Changes to a nanobody at a tryptophan-bearing site of a C40 peptidase

A tryptophan in a surface loop was the landmark of the site studied here, on a C40 family peptidase from Micromonospora. The binder was a nanobody of 121 residues. All structures and effects described came from prediction, and binding was never measured.

Target sequence: MTVRQRRVACGRAGELAKLEKLRLKVYGKGGGGPLRPAPCPAGYPGGPAGAAVKFACAQIGKIYVWGASGPDHFDCSGLTMAAWAKGGVSLPHSARQQHGVTKRVSRAELRAGDLVFYYGDLHYVAMYVGDGWVVHASQSGKPITMKRVDDGDINSYGRV

Starting nanobody: QVQLVESGGGLVQAGDSLRLSCAASGLTISNYEMGWFRQAPGREREFVASILPDGTTYYGTDSVKGRFAISRDNAKNTMYLQMNSLKPEDTAVYYCAANRGGGSSRDNAYWGQGTQVTVSS

Co-folded model of the target and the binder:
Amino acid sequence: MTVRQRRVACGRAGELAKLEKLRLKVYGKGGGGPLRPAPCPAGYPGGPAGAAVKFACAQIGKIYVWGASGPDHFDCSGLTMAAWAKGGVSLPHSARQQHGVTKRVSRAELRAGDLVFYYGDLHYVAMYVGDGWVVHASQSGKPITMKRVDDGDINSYGRV
Amino acid sequence: QVQLVESGGGLVQAGDSLRLSCAASGLTISNYEMGWFRQAPGREREFVASILPDGTTYYGTDSVKGRFAISRDNAKNTMYLQMNSLKPEDTAVYYCAANRGGGSSRDNAYWGQGTQVTVSS
Repeated sequence: MTVRQRRVACGRAGELAKLEKLRLKVYGKGGGGPLRPAPCPAGYPGGPAGAAVKFACAQIGKIYVWGASGPDHFDCSGLTMAAWAKGGVSLPHSARQQHGVTKRVSRAELRAGDLVFYYGDLHYVAMYVGDGWVVHASQSGKPITMKRVDDGDINSYGRV
Repeated sequence: QVQLVESGGGLVQAGDSLRLSCAASGLTISNYEMGWFRQAPGREREFVASILPDGTTYYGTDSVKGRFAISRDNAKNTMYLQMNSLKPEDTAVYYCAANRGGGSSRDNAYWGQGTQVTVSS
């Protein structure tokens, strides 16, 4: 394990570097193009979860800014908070507090709109969008993008 | 021990300018993501502006863009927020903060005590 495999989250520099390398392997290696279709869902579920997922997916490409909750920039919990506001639910702007106010669900129950919490200190949150993907705001200066749900140290899942 | 101390707030008229200062001790501001946040009564604390270690700046809402400017003086270890064309909706307590590097948005930050800005119409 290299020093560059430190945990990645809102503000964990070592893990941010690891995620950037992975992103470059998938997207940035010159002329490779997308390795697979990995869109947000072609259709969105109805109701509040669908509105949240649609909003989160629409933010792909906007830049992570620490402390931001929109409209132009988001951090990790700011993105989930803003998305669920479109679903009619007010979440706190804190990954740890979002964990505290959401219901635990198992990996097998995971569905689009659920929150995925990472690391033992619960400092990182992403939104599950189906088929093993999350939308997340990873680190300062990087665009909101998708990643595999299992890319990171999963703590737990939360249903709004 | 880390301390962030805001100053420069006050009561002003719409259209006026103010310059807020955030004097830091116990950390070197050029090594941190530094930011300004504000909180009006009955509202959640919101992002205003930030400056990264490399000098890149970001701004929050459309109403802030073009009116406010974040800057820093590394020799004085002080961050600034120049606020121009102030409006009554800018009335809030303004906080400076430093990202400690280990949490989402505000879970893991150093915070100042805040300085009140009141803009009367």

Numbering runs sequentially along each chain and follows no antibody scheme. In the starting model, the binder's F37, A97, N99 and A109 packed against that tryptophan, W66, while its F47 and Y58 covered neighbouring target residues. CDR3 residues 104 to 107 reached the target's D75, S77 and H93 to A95. Each step was made on the best design so far, termed the parent, and compared with it.

The first step was A97V, at a CDR3 alanine that packed against the target's W66. Computed binding went down sharply, and no reliable pose emerged. Valine adds two methyl groups close to the backbone, and the space beside the indole ring was probably too tight for them.

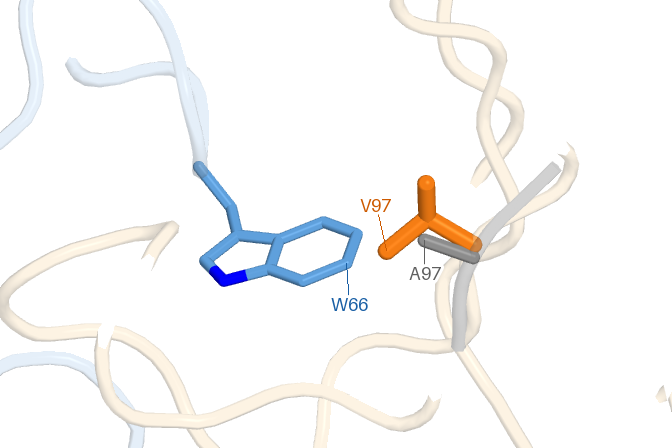
A97V beside the target's W66, overlaid on the parent's pose, with the old side chain gray, the new one orange and target residues blue. The close-ups each come from a single predicted structure, whose polar contacts are dashed; the discussion ignores those that don't recur across predictions.

G103I replaced a CDR3 glycine that only grazed the target's H123. The variant was a much poorer predicted binder and could not be placed with confidence. Glycine allows backbone angles that a branched residue resists, so the loop may have lost a shape it needed.

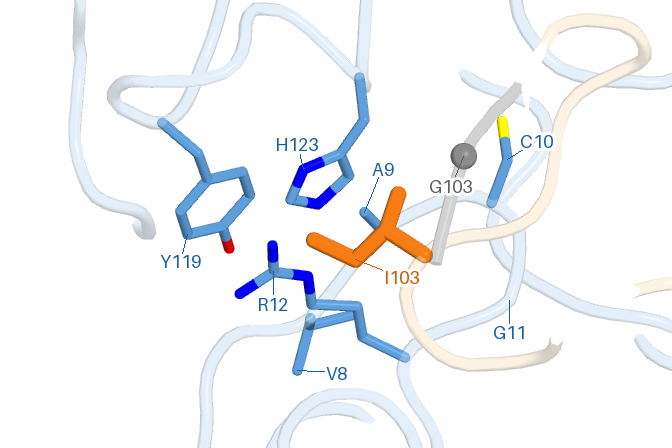
G103I overlaid on the parent's pose, with target residues V8 to R12, Y119 and H123.

The adjacent glycine, also in marginal contact with the target's H123, was changed in G102Y. Predicted binding was essentially unchanged, and the parent was kept. The tyrosine made no more of H123 than glycine had, and the backbone hydrogen bond between the binder's S104 and H123 disappeared. The ring seemed to be tolerated without finding anything useful to do.

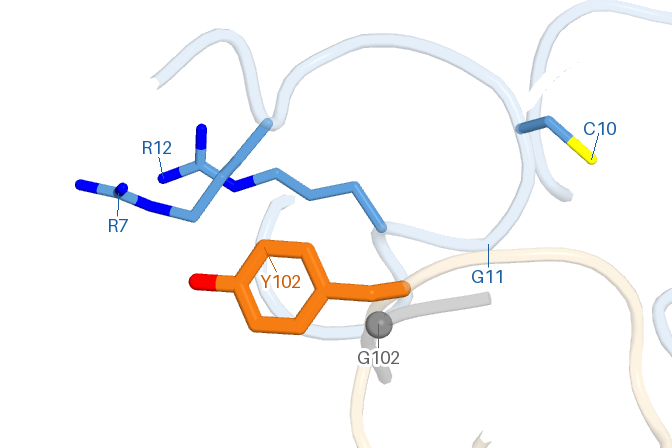
G102Y with the target's R7, C10, G11 and R12.

S105E/R106I altered two CDR3 residues together. The serine had hydrogen-bonded to the target's W66 and D75, and the arginine had packed on its H93. Predicted binding improved, and this design became the parent. In a shifted pose, E105 hydrogen-bonded to the target's S77 and the backbone of A95 and packed on S94 and A95, while I106 lay against W66, G67 and H93. The binder's D107 gained a salt bridge to the target's R96, and S104 lost its backbone bond to H123. Hydroxyl and backbone amide groups are good partners for a carboxylate, which may have offset the glutamate's closeness to the target's negatively charged D75. This step alone could not divide the credit between the changes.

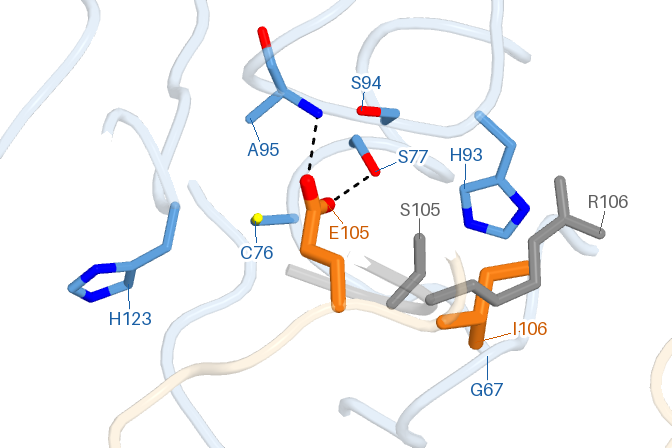
S105E/R106I with the target's G67, C76, S77, H93, S94, A95 and H123.

In the new pose, the binder's S104 hydrogen-bonded to the target's W66 through its backbone. Lengthening it in S104Q was predicted to stabilize the complex, and the change was carried forward. Glutamine kept the backbone bond and added hydrogen bonds to the target's R96 and D121, although I106 lost its packing on G67. An amide both accepts and donates hydrogen bonds, which probably suited a spot flanked by opposite charges.

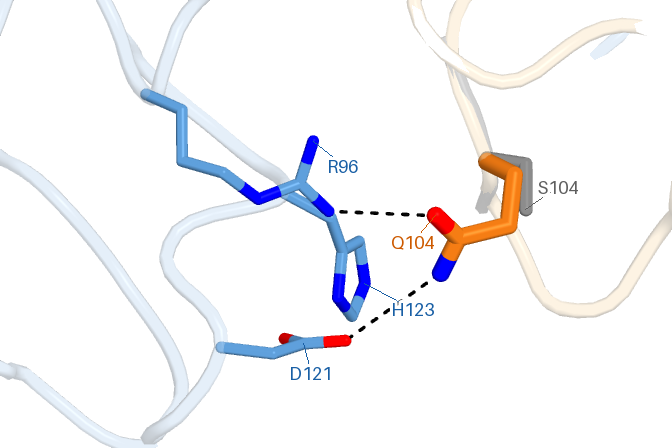
S104Q with the target's R96, D121 and H123.

A97L/I106Y enlarged an alanine that now only brushed the target's W66, along with the isoleucine resting on W66 and H93. Predicted binding was greatly reduced, with no dependable pose. Crowding at 97 would agree with the valine result, but the tyrosine could also have been responsible.

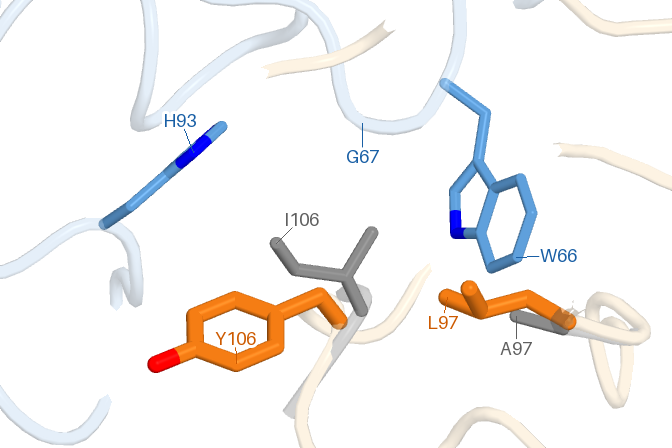
A97L/I106Y overlaid on the parent's pose, near the target's W66, G67 and H93.

N99D exchanged an amide for a carboxylate at a CDR3 position packed against the target's W66. This was predicted to destabilize the complex severely, and the binding mode became uncertain. Since the side chains are nearly the same size, the likely cause was a charge buried against the indole, or the loss of a hydrogen-bond donor that supported the loop.

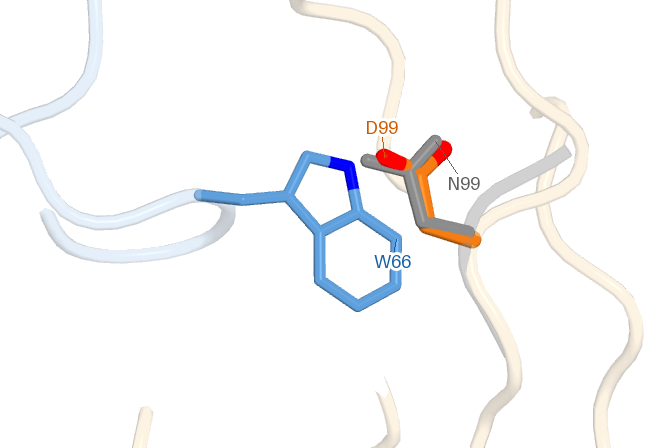
N99D overlaid on the parent's pose, beside the target's W66.

G35N/Y59I combined a change in CDR1, where the glycine lay at the edge of contact with the target's W66, and one in CDR2, where the tyrosine skimmed its H73. Computed binding fell steeply and no convincing pose was found. The asparagine may have intruded on the tryptophan's space, though the two changes were not separated.

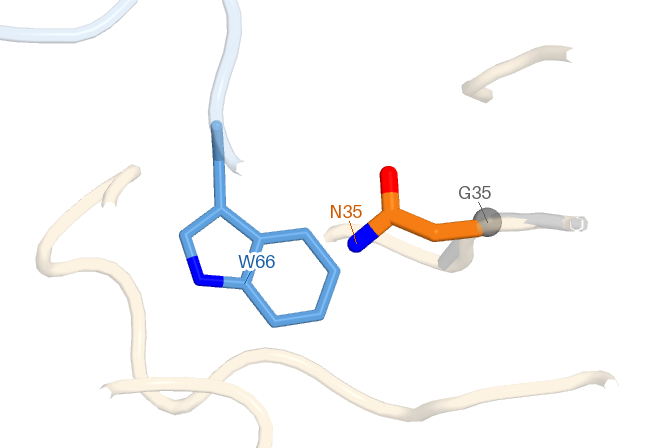
G35N overlaid on the parent's pose, beside the target's W66.

G103L returned to a glycine in faint contact with the target's H123. The result was a poorer predicted binder. Leucine did pack on H123, but the binder's Q104 lost its hydrogen bond to the target's D121. As with isoleucine, a side chain here probably disturbed the loop, and the added packing did not compensate.

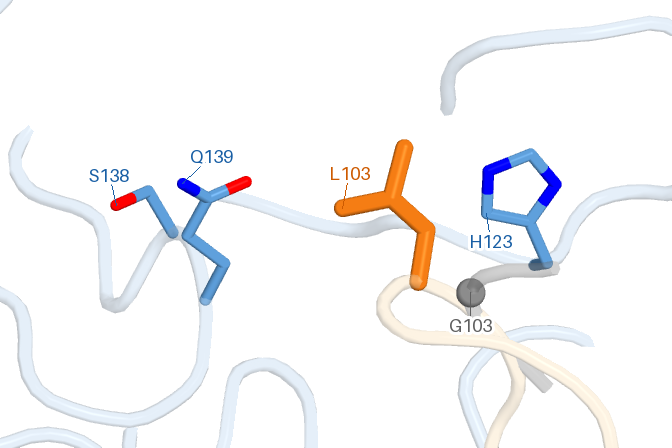
G103L with the target's H123, S138 and Q139.

N99D/G102F changed the asparagine on the target's W66 together with a glycine that just reached H123. Computed binding dropped a long way, leaving no trustworthy pose. N99D had done as much by itself, so little could be learned about the phenylalanine.

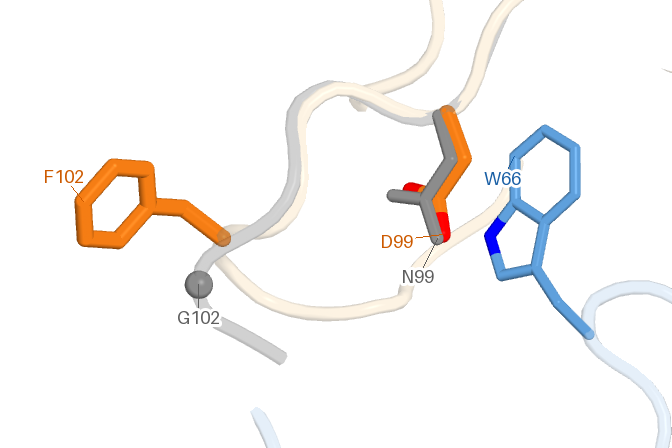
N99D/G102F overlaid on the parent's pose, with the target's W66.

I106V removed one carbon from the side chain packed on the target's W66 and H93. Predicted binding stayed about level, and isoleucine was retained. Valine still packed on W66 but no longer on H93, which suggested that the histidine contact contributed little.

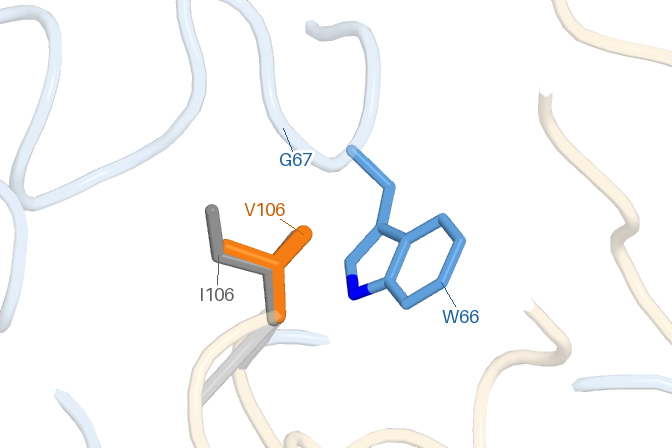
I106V with the target's W66 and G67, the parent overlaid on the variant's pose.

A109V enlarged another CDR3 alanine packed on the target's W66. The complex was predicted to be strongly destabilized, and its arrangement was left in doubt. As at 97, a methyl group apparently filled the available room.

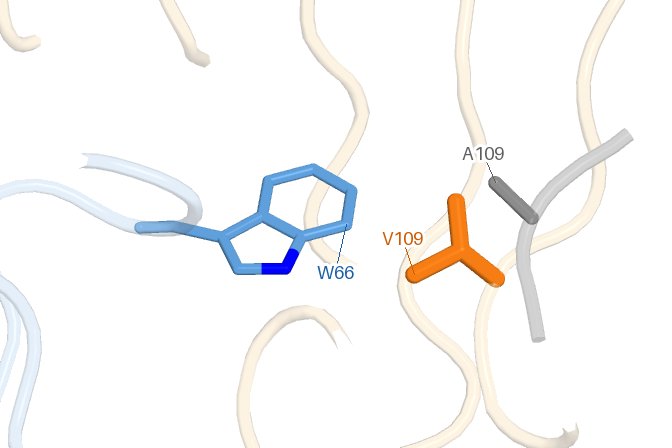
A109V beside the target's W66.

G35D placed an acid at the CDR1 glycine bordering the target's W66. Predicted binding was heavily reduced, and the model settled on no credible pose. Added bulk, a buried charge or both could have accounted for this.

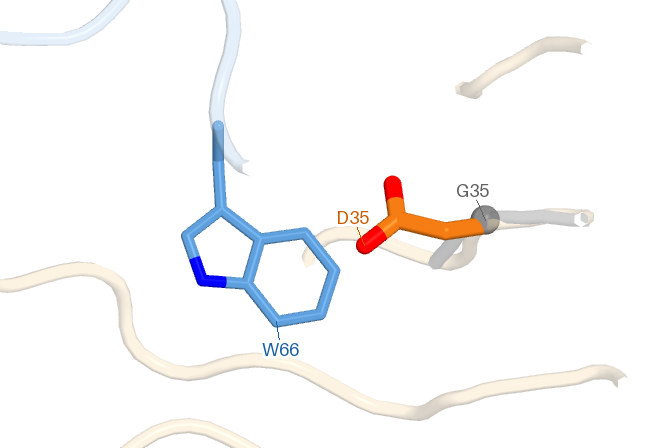
G35D overlaid on the parent's pose, beside the target's W66.

G103S/E105I changed a glycine that grazed the target's H123 and the glutamate bonded to its S77 and A95. This variant was a far poorer predicted binder, without a reliable pose. Isoleucine cannot make the glutamate's side-chain hydrogen bonds, but other replacements of G103 had also been costly, so either change might have been responsible.

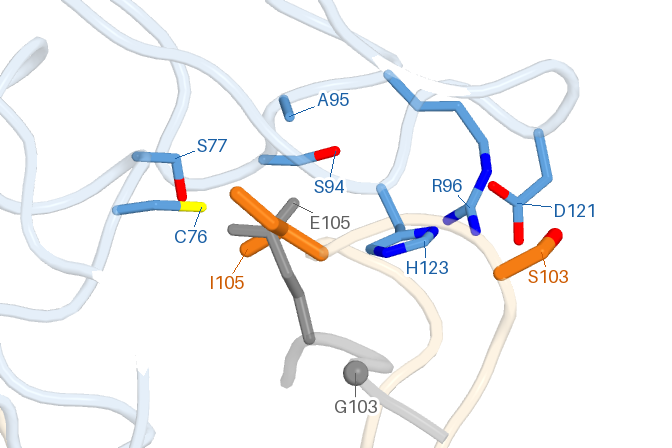
G103S/E105I overlaid on the parent's pose, with the target's C76, S77, S94 to R96, D121 and H123.

A98P/N99D altered consecutive CDR3 residues, the first lightly touching the target's W66 and the second packed against it. Computed binding went down markedly, and the nanobody could not be positioned with confidence. Proline may have distorted the base of the loop, but the aspartate was sufficient explanation.

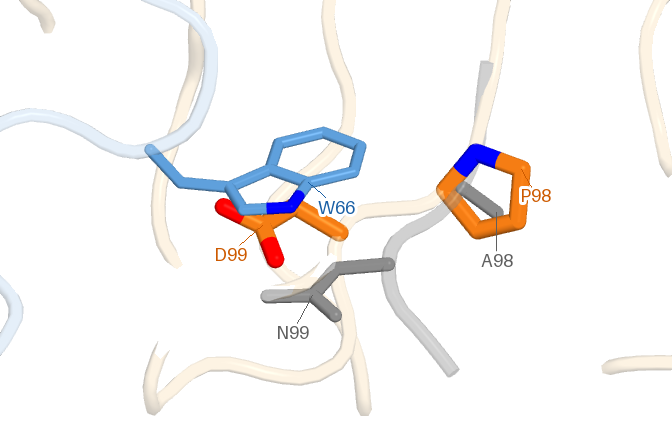
A98P/N99D overlaid on the parent's pose, with the target's W66.

G35T/Q104D replaced the glycine next to the target's W66 and the glutamine bonded to W66, R96 and D121. Predicted binding was much reduced. Threonine packed on W66, but the pose shifted and D104 made only glancing contact with the target's S94 and H123. The binder also lost the packing of E33 on W66 and of E105 on A95, and the hydrogen bond from D107 to S94. Aspartate is shorter than glutamine and would be repelled by D121, while threonine may have displaced the tryptophan; their shares remained unresolved.

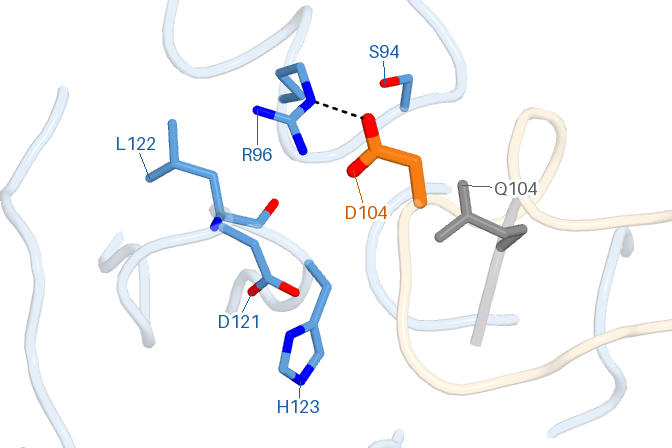
Q104D with the target's S94, R96, D121, L122 and H123.

G35M put a flexible, uncharged side chain at the same glycine beside the target's W66. It was predicted to destabilize the complex greatly, and no pose could be trusted. Polar, acidic and hydrophobic replacements had now all featured in much poorer predicted binders, pointing to lack of space as the common cause.

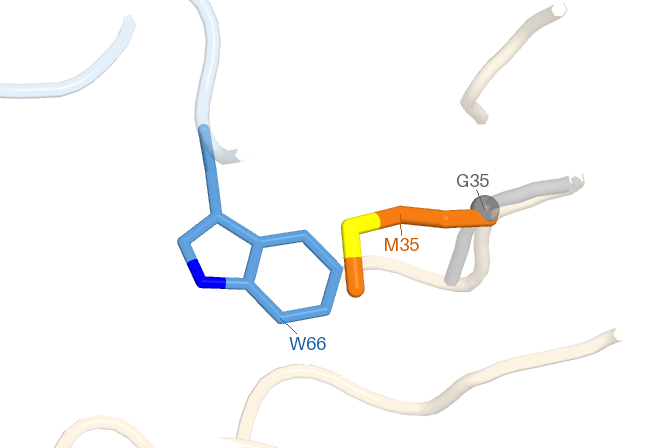
G35M overlaid on the parent's pose, beside the target's W66.

E105S restored the original serine in place of the glutamate that engaged the target's S77, S94 and A95. Computed binding fell by a wide margin. The serine made only slight contact with W66, and the binder's Q104 lost its bond to the target's D121. This isolated the glutamate's value in the current parent, where it appeared to anchor the loop and hold its neighbour in place despite the nearby D75.

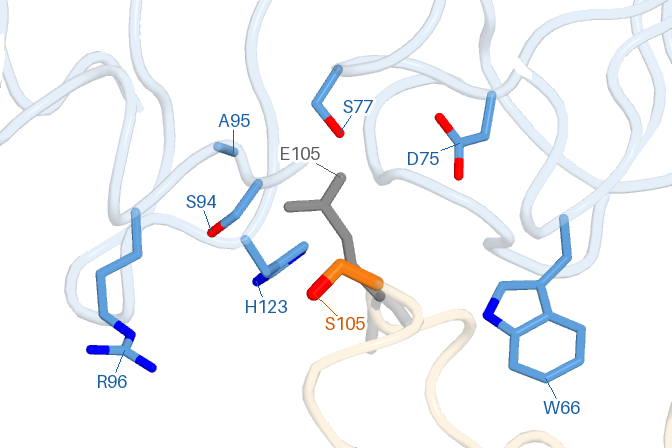
E105S with the target's W66, D75, S77, S94 to R96 and H123.

The best design overall carried S104Q/S105E/R106I. It was a far better predicted binder than the starting nanobody, although its modelled interface was only moderately certain.

Final nanobody: QVQLVESGGGLVQAGDSLRLSCAASGLTISNYEMGWFRQAPGREREFVASILPDGTTYYGTDSVKGRFAISRDNAKNTMYLQMNSLKPEDTAVYYCAANRGGGQEIDNAYWGQGTQVTVSS

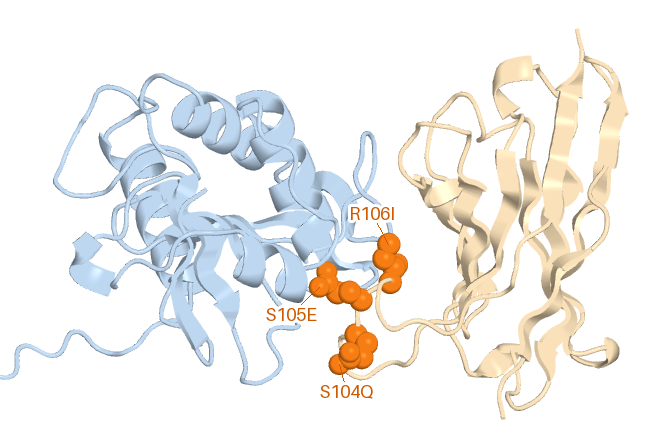
The final complex, with the target pale blue, the binder pale orange and side chains that differ from the start as orange spheres.

Taken together, the predictions favored a close-fitting, largely uncharged pocket for the target's W66. The binder's F37, N99, I106 and A109 lined it, with E33 also packing there and G35 and A97 apparently leaving necessary room. Either isoleucine or valine served at 106. Beside the pocket, the aromatic F47 and Y58 covered the target's I63, V65, G67, A68 and H73, though neither was varied. The polar part of the site favored glutamine at 104 to span R96 and D121, and glutamate at 105 to reach S77 and the A95 backbone, while the unvaried D107 paired with R96 and S94. The predictions argued against larger residues at 35, 97 and 109, aspartate at 99, bulky replacements for G103, and shortening E105 to serine.